# Designing a minibinder against ribosomal protein eL18

The target was large ribosomal subunit protein eL18 from unclassified Candidatus Bathyarchaeota.

Target sequence: MRSKTTNPELIDVLKTLIRTANEEDAAIWDALADKLRKSKHTRVSVNISRINRCSTEDETVVVPGKVLGSGVLTHPVNVAALAFSRQAREKVVVAGGKCLTIQALIDANPEGSGIKIVG

Starting minibinder: HHHEHEEEVLDLVKELILKYKDQFQTEEDIDDVSIELFDRFMDAVEKNNGKLDEEVIDKQKDKNEDFIKEKLKELQ

Modelled complex:
Amino acid sequence: MRSKTTNPELIDVLKTLIRTANEEDAAIWDALADKLRKSKHTRVSVNISRINRCSTEDETVVVPGKVLGSGVLTHPVNVAALAFSRQAREKVVVAGGKCLTIQALIDANPEGSGIKIVG
Amino acid sequence: HHHEHEEEVLDLVKELILKYKDQFQTEEDIDDVSIELFDRFMDAVEKNNGKLDEEVIDKQKDKNEDFIKEKLKELQ
């Protein structure tokens, strides 16, 4: 059977968030870590429509969970999340934004300036 | 900021998850179990006056390993 590599990526994301929050004195990463610690049954899923309503052109948002593809995105937004449905990823890119991992978001903006949590 | 033991607990959770990672079918399941193990550990630390001592580590590692085995049966 061809194996698929499975990794505890959420653990690594949480460690980076906690470390970066402390190193940069950035409360947003503490807040994000707290939201990501919720169980699967309570962890947020956010549709494109909600991202569209909660953001403006060229903003960067982070979702503490999965982004789902329902709705329309009418402006470019950079979106970081644990996961994207295929439809959600397509809609973000077509609108002119980027889909980011939370690790990539932290690497690009460790201070968390101008980042909004949706979810 | 978070409690200072959170990174240590995450290391302990990761160690245990890695022993069983190939038995999980999806990364989503690994993530969900990992969060549950982390929460259970942090609860044990809180009940021990916020201290992560050797007795708490040993007891909770055993409980968490039992939890993983039971969860893997459910996910099959």
């Amino acid at each position: 059977m061809r194996s698929k590599t499975t990794n505890p990526e959420l653990i690594d994301v949480l460690k980076t968030l906690i470390r970066t929050a402390n190193e940069e004195d950035a409360a947003i990463w503490d807040a994000l870590a707290d939201k990501l610690r919720k169980s699967k049954h309570t962890r947020v899923s956010v549709n494109i429509s909600r991202i569209n309503r909660c953001s403006t052109e060229d903003e960067t948002v982070v979702v503490p969970g999965k982004v789902l593809g329902s709705g329309v995105l009418t402006h470019p937004v950079n979106v970081a999340a644990l996961a994207f449905s295929r439809q959600a990823r397509e809609k973000v890119v077509v609108a002119g934004g980027k889909c980011l991992t939370i690790q990539a978001l932290i690497d690009a903006n460790p201070e968390g300036s101008g980042i909004k949590i949706v979810g | 900021h978070h409690h200072e033991h959170e990174e240590e607990v995450l290391d302990l959770v990761k160690e245990l998850i890695l022993k069983y990672k190939d038995q999980f079918q999806t990364e989503e399941d690994i993530d969900d179990v990992s969060i549950e193990l982390f929460d259970r550990f942090m609860d044990a630390v809180e009940k021990n006056n916020g201290k992560l001592d050797e007795e708490v580590i040993d007891k909770q590692k055993d409980k968490n390993e039992d939890f993983i085995k039971e969860k893997l049966k459910e996910l099959q």

All structures and binding effects described here were predicted by computation, and none was measured.

## Variant 1: D39Y

The starting design served as the first reference, the best design so far. The swap D39Y replaced an aspartate in binder helix 2 that grazed target R37. Predicted affinity decreased, and the swap was dropped. The variant could not be placed reliably on the target, but losing a negative charge near arginine may have contributed.

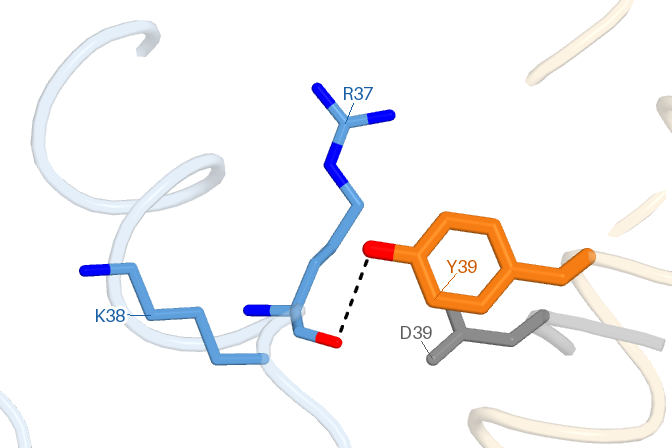
D39Y near target R37 and K38, with the old side chain in gray, the new one in orange and target residues in blue. Each close-up shows one of several predicted models, with close polar atoms joined by dashes; the text follows the consensus of the predictions, so the two can differ.

## Variant 2: L18F, E27K, I35T and F38L

In helix 1, L18F replaced a leucine resting against target P8. In helix 2, E27K replaced a glutamate touching target T6 near the like-charged target E9, while I35T and F38L changed side chains lying against target R37, the isoleucine also reaching target L10.

This was a far poorer predicted binder and was discarded. No dependable binding mode emerged. The smaller residues at 35 and 38 may have weakened packing, although no single swap could be blamed.

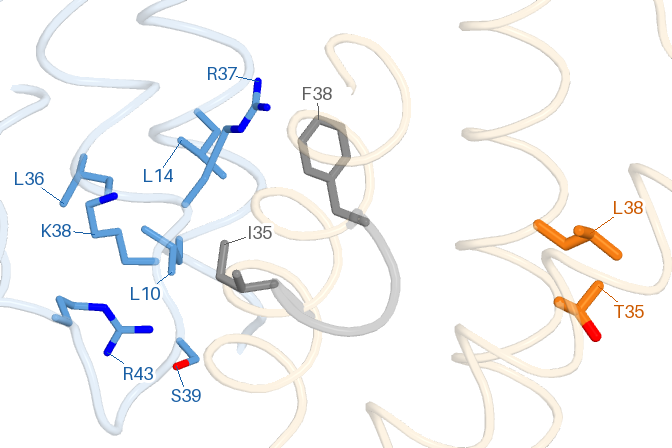
I35T and F38L laid onto the reference pose, with target L10, L14, R37 and nearby residues.

## Variant 3: I30L

The swap I30L reshaped a helix 2 side chain that contacted the target loop at T6, N7 and P8. It was predicted to boost binding, and the variant became the reference.

The leucine touched only target N7, but binder E27 gained a hydrogen bond to that residue's backbone, and binder D31 gained a hydrogen bond to target N7 and a salt bridge with target R43. Binder K14 and I17 lost contact with target P8, and binder K21 lost its hydrogen bond to target T6. Leucine branches farther from the backbone than isoleucine, which may have let the helix settle more favorably.

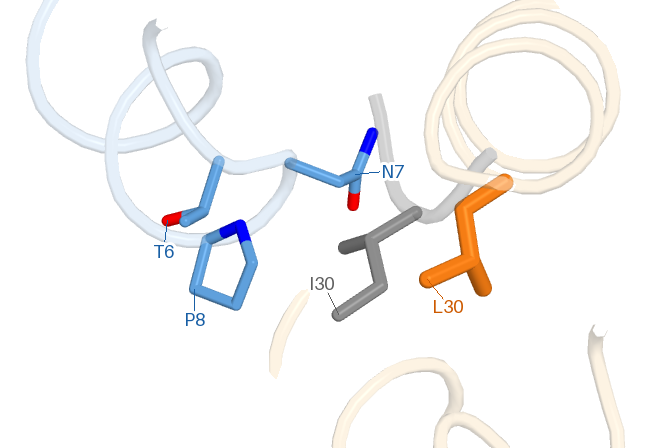
I30L beside target T6, N7 and P8.

## Variant 4: L10I

Binder L10, in helix 1, nestled against target I11, L14 and K15. With L10I, predicted affinity was essentially unchanged, so the reference stood.

Isoleucine kept the same partners while the pose shifted. Binder K21 and E28 gained contacts with target E9 and R43, respectively, and binder L18 and E27 lost contacts along target residues 6 to 8. The patch apparently accepted either aliphatic shape.

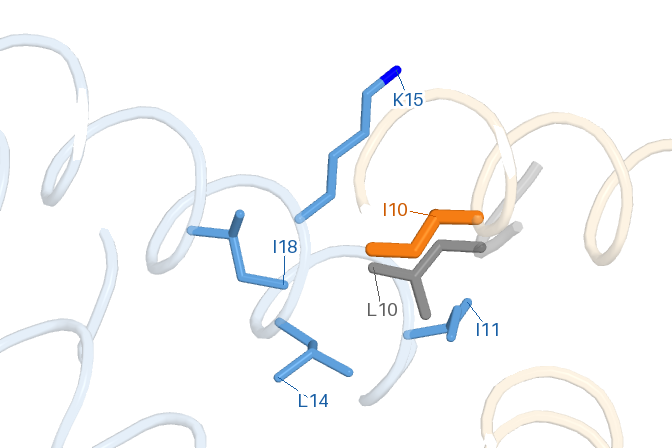
L10I among target I11, L14, K15 and I18.

## Variant 5: D29Y

The swap D29Y replaced a helix 2 aspartate that had no lasting partner on the target. It was predicted to diminish binding and was not kept. Tyrosine found no partner either, so the contacts did not explain the result.

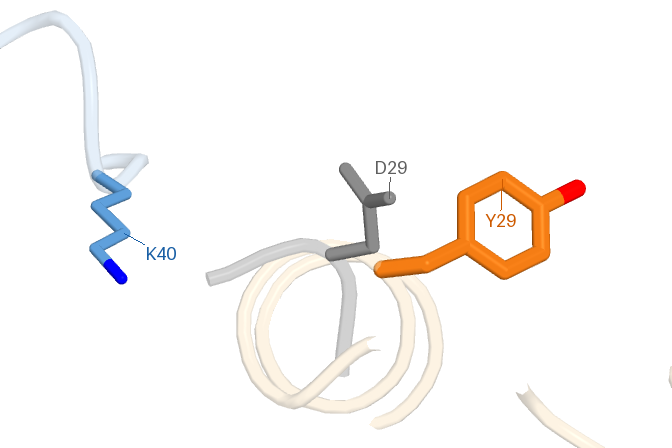
D29Y with target K40.

## Variant 6: L30P

The leucine adopted in variant 3, which lay against target N7, was changed by L30P. Predicted affinity decreased sharply, and leucine stayed. The modelled complex had no reliable arrangement. Proline lacks the amide hydrogen used in helical hydrogen bonds and may have distorted this part of helix 2.

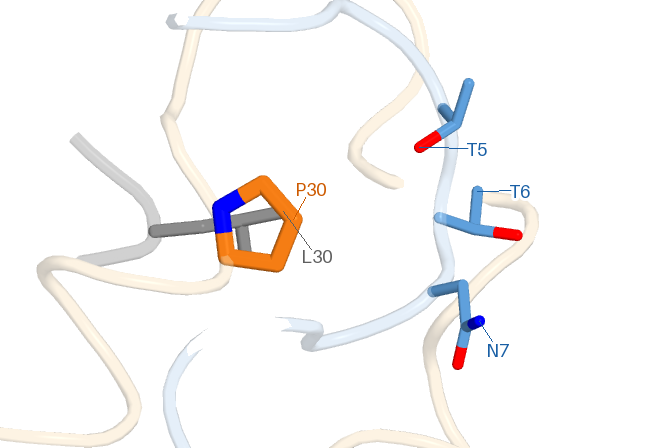
L30P near target T5, T6 and N7.

## Variant 7: D31M

In helix 2, binder D31 formed a hydrogen bond with target N7 and a salt bridge with target R43. D31M gave a much poorer predicted binder and was set aside. Its position on the target was uncertain, but a nonpolar methionine probably could not replace either interaction.

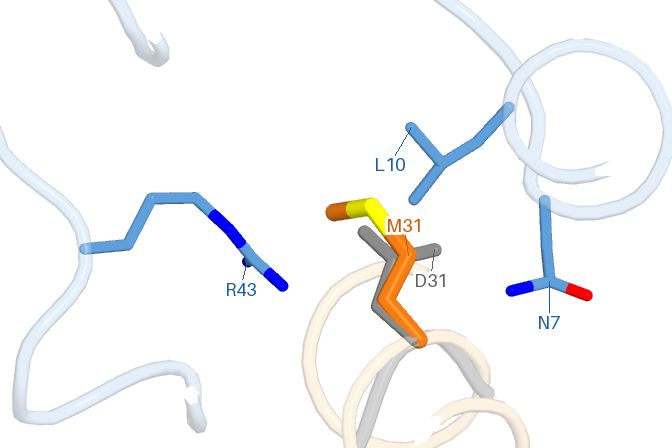
D31M laid onto the reference pose, with target N7, L10 and R43.

## Variant 8: S34D

One helical turn farther on, S34D replaced a serine hydrogen-bonded to target N7. The swap was predicted to diminish binding greatly and was rejected. No trustworthy pose resulted. A larger, charged group may have been hard to bury near the hydrophobic target I11.

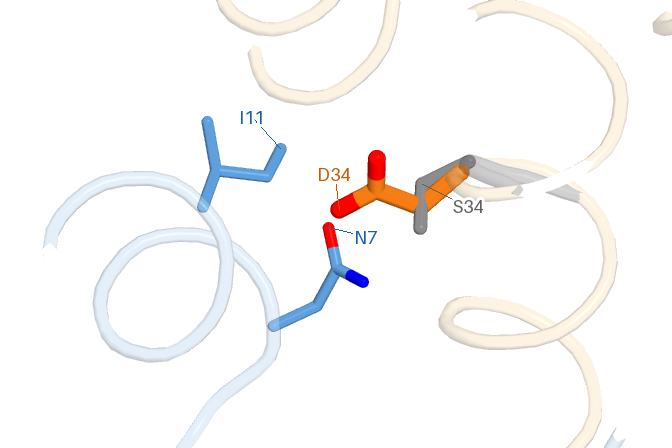
S34D laid onto the reference pose, with target N7 and I11.

## Variant 9: H1K

In the binder's opening loop, H1K replaced a histidine that only brushed target D34. Predicted affinity decreased steeply, and histidine was retained. Lysine made no persistent contact, and the distant binder E27 lost its hydrogen bond to the backbone of target N7. These small changes did not account for so large an effect.

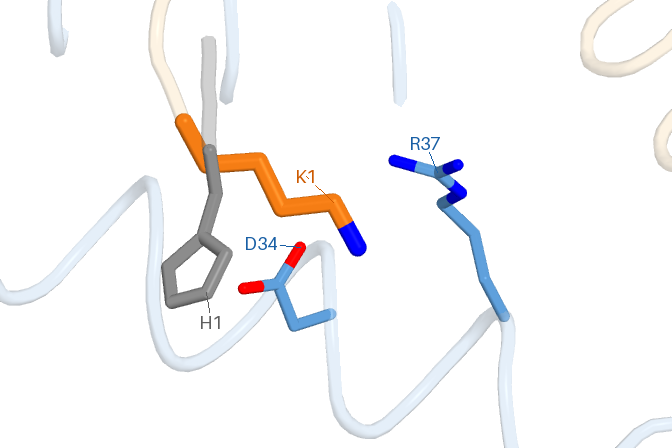
H1K with target D34 and R37.

## Variant 10: E7K

Binder E7, in helix 1, lay against target R19 and formed a salt bridge with it. E7K produced a far poorer predicted binder, leaving the reference in place. The binding mode was unresolved, but the charge reversal probably turned attraction into repulsion near target R19 and K15.

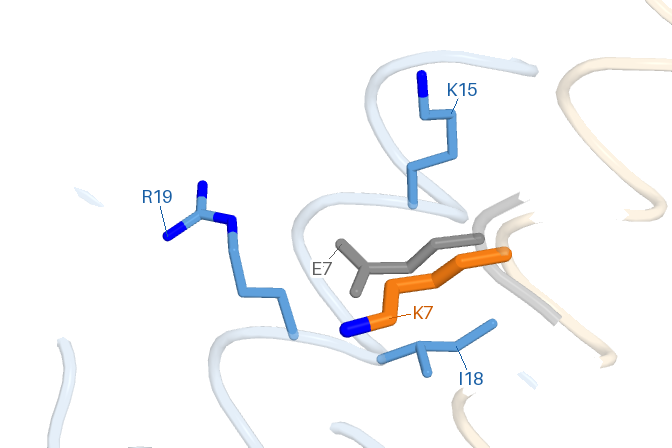
E7K near target K15, I18 and R19.

## Variant 11: K21V, E36Y, L37V and D39E

This variant combined K21V in helix 1 with E36Y, L37V and D39E in helix 2. Binder D39 had grazed target R37, and the other three had no regular contact. Predicted affinity increased, and all four swaps entered the reference.

Binder V21 rested on target T6, binder Y36 skimmed target K40, and binder V37 remained without a partner. Binder E39 formed a salt bridge with target R37. Elsewhere, binder K14 and I17 regained target P8, and the backbone of binder F24 hydrogen-bonded to target T5. Binder K14 let go of target I11, as binder E27 did of target T6 and N7.

Glutamate's longer reach may have helped, and a preference for an acid at 39 would also fit variant 1. However, no swap was tested alone.

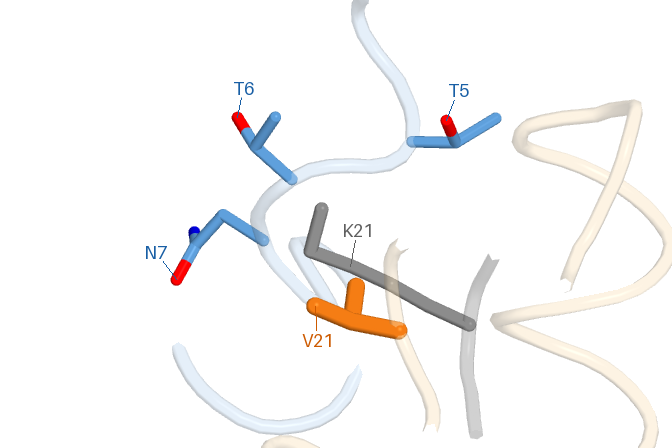
K21V beside target T5, T6 and N7.

## Variant 12: E7P, L10Q, L18A and E28P

Helix 1 received E7P, L10Q and L18A, and helix 2 received E28P. Binder E7 had contacted target I18 and R19, and binder L10 had covered target I11, L14 and K15. Binder L18 lightly touched target T6 and P8, while binder E28 had no consistent partner.

Together the swaps were predicted to diminish binding severely, and none was kept. No pose could be assigned with confidence. Prolines in helices and a polar glutamine on a hydrophobic patch were plausible causes, but their effects could not be separated.

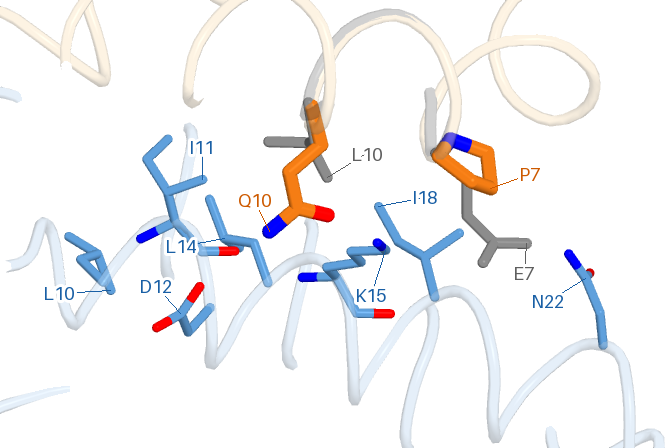
L10Q and E7P laid onto the reference pose, with target I11, L14, K15, I18 and nearby residues.

## Variant 13: E65S

In helix 3, E65S replaced a glutamate that did not engage the target. The variant was a better predicted binder and became the reference. Serine did not engage the target either, so the contacts left the gain unexplained.

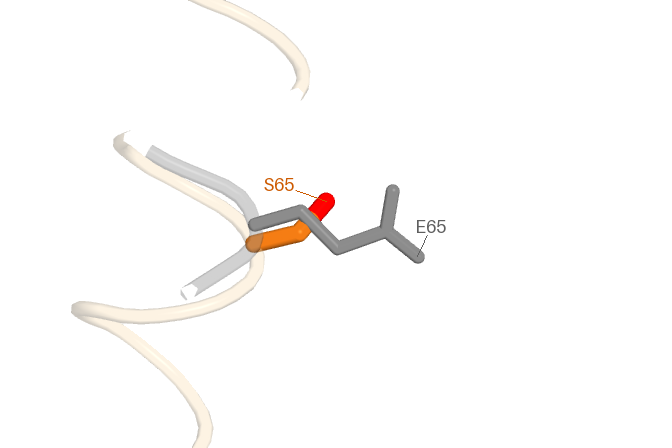
E65S, with no target residue close enough to be drawn.

## Variant 14: F24Y

Binder F24, in the loop between helices 1 and 2, hydrogen-bonded through its backbone to target T5. F24Y added a hydroxyl to its ring. Predicted affinity decreased greatly, and phenylalanine stayed.

The backbone bond disappeared, along with contacts from binder I17, D31 and Y36 to target P8, E9 and S39, respectively. New contacts from binder K14, L18 and D32 to target I11, P8 and R43 evidently did not compensate. Accommodating the hydroxyl may have displaced the loop.

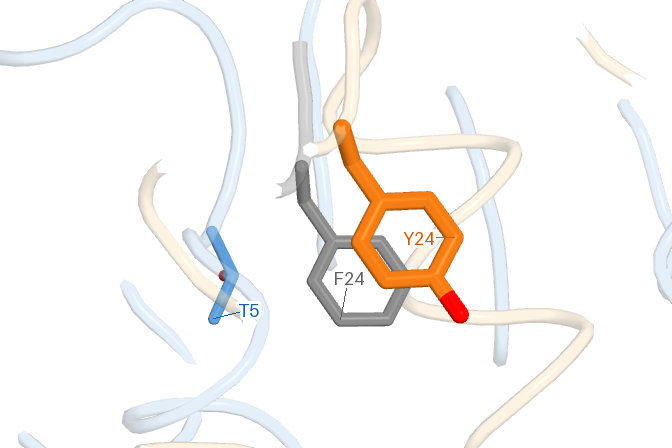
F24Y with target T5.

## Variant 15: E6D, Q25K, E27D and E28Y

E6D shortened a helix 1 glutamate that touched target I18 and formed a salt bridge with target R37. Q25K replaced a loop residue grazing target S3 and T5. In helix 2, E27D changed a glutamate lying against target T5 near target E9, and E28Y replaced one touching target K40.

The result was a much poorer predicted binder and was not carried forward. Its placement was uncertain. Aspartate at 6 may have fallen short of target R37, though the other swaps could equally have mattered.

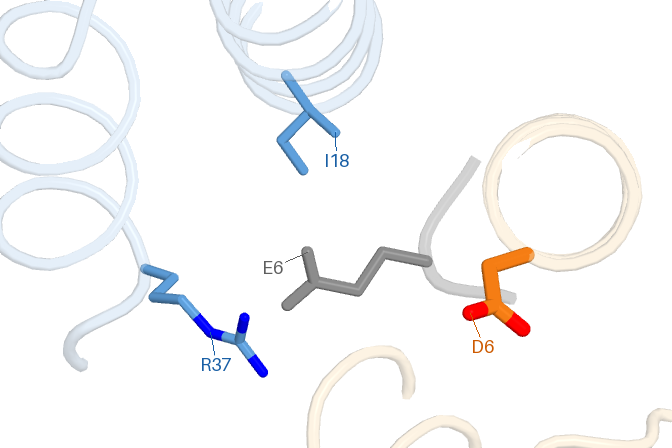
E6D laid onto the reference pose, with target I18 and R37.

## Variant 16: L18I

Binder L18, in helix 1, made glancing contact with target T6, N7 and P8. L18I was predicted to diminish binding and was dropped. Isoleucine kept those light contacts, but binder F24 lost its backbone hydrogen bond to target T5. Branching nearer the backbone may have nudged the following loop.

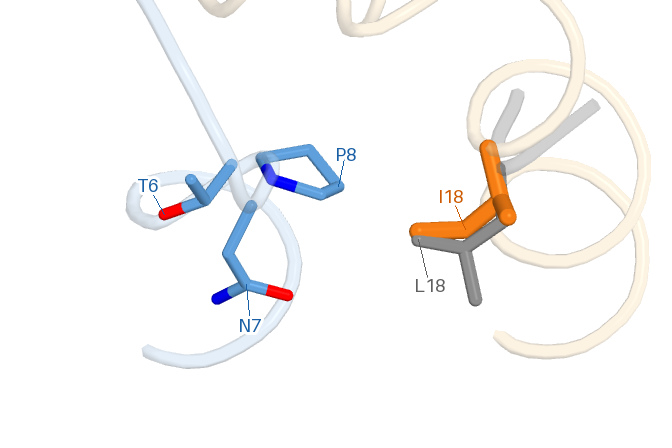
L18I near target T6, N7 and P8.

## The final design and what the predictions favored

Variant 13 was the best design overall, carrying I30L, K21V, E36Y, L37V, D39E and E65S. It was a far better predicted binder than the starting design, and its interface was modelled with confidence.

Final sequence: HHHEHEEEVLDLVKELILKYVDQFQTEEDLDDVSIYVFERFMDAVEKNNGKLDEEVIDKQKDKNSDFIKEKLKELQ

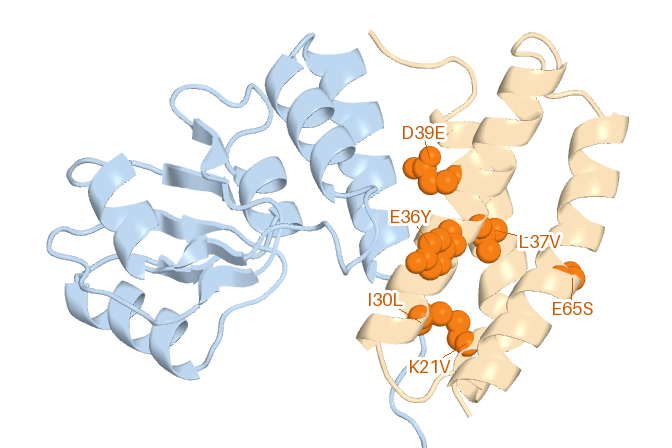
The whole final complex, with the target in pale blue, the binder in pale orange and side chains that differ from the start as orange spheres.

The predictions favored a nonpolar center bordered by acids. Binder L10, V13 and I35 covered target L10, I11 and L14, with either leucine or isoleucine serving at binder position 10. Binder E6 and E39 paired with target R37, against which binder F38 also rested. Binder D11 paired with target K15, and binder D29 with target K40. Binder K14 supplied the opposite charge for target D12.

The target's N-terminal loop was held by nonpolar binder I17, V21 and L30 and by backbone hydrogen bonds from binder V21 and F24. Single swaps favored leucine at binder positions 18 and 30, phenylalanine at 24, glutamate at 7, a hydrogen-bonding aspartate at 31 and a small serine at 34.

The predictions argued against lysine at binder positions 1 and 7, proline at 30, aspartate at 34, and trading the acids at 29, 31 or 39 for bulky neutral residues. They also disfavored even conservative swaps at 18 and 24 that came with loss of the binder loop's hydrogen bond to target T5.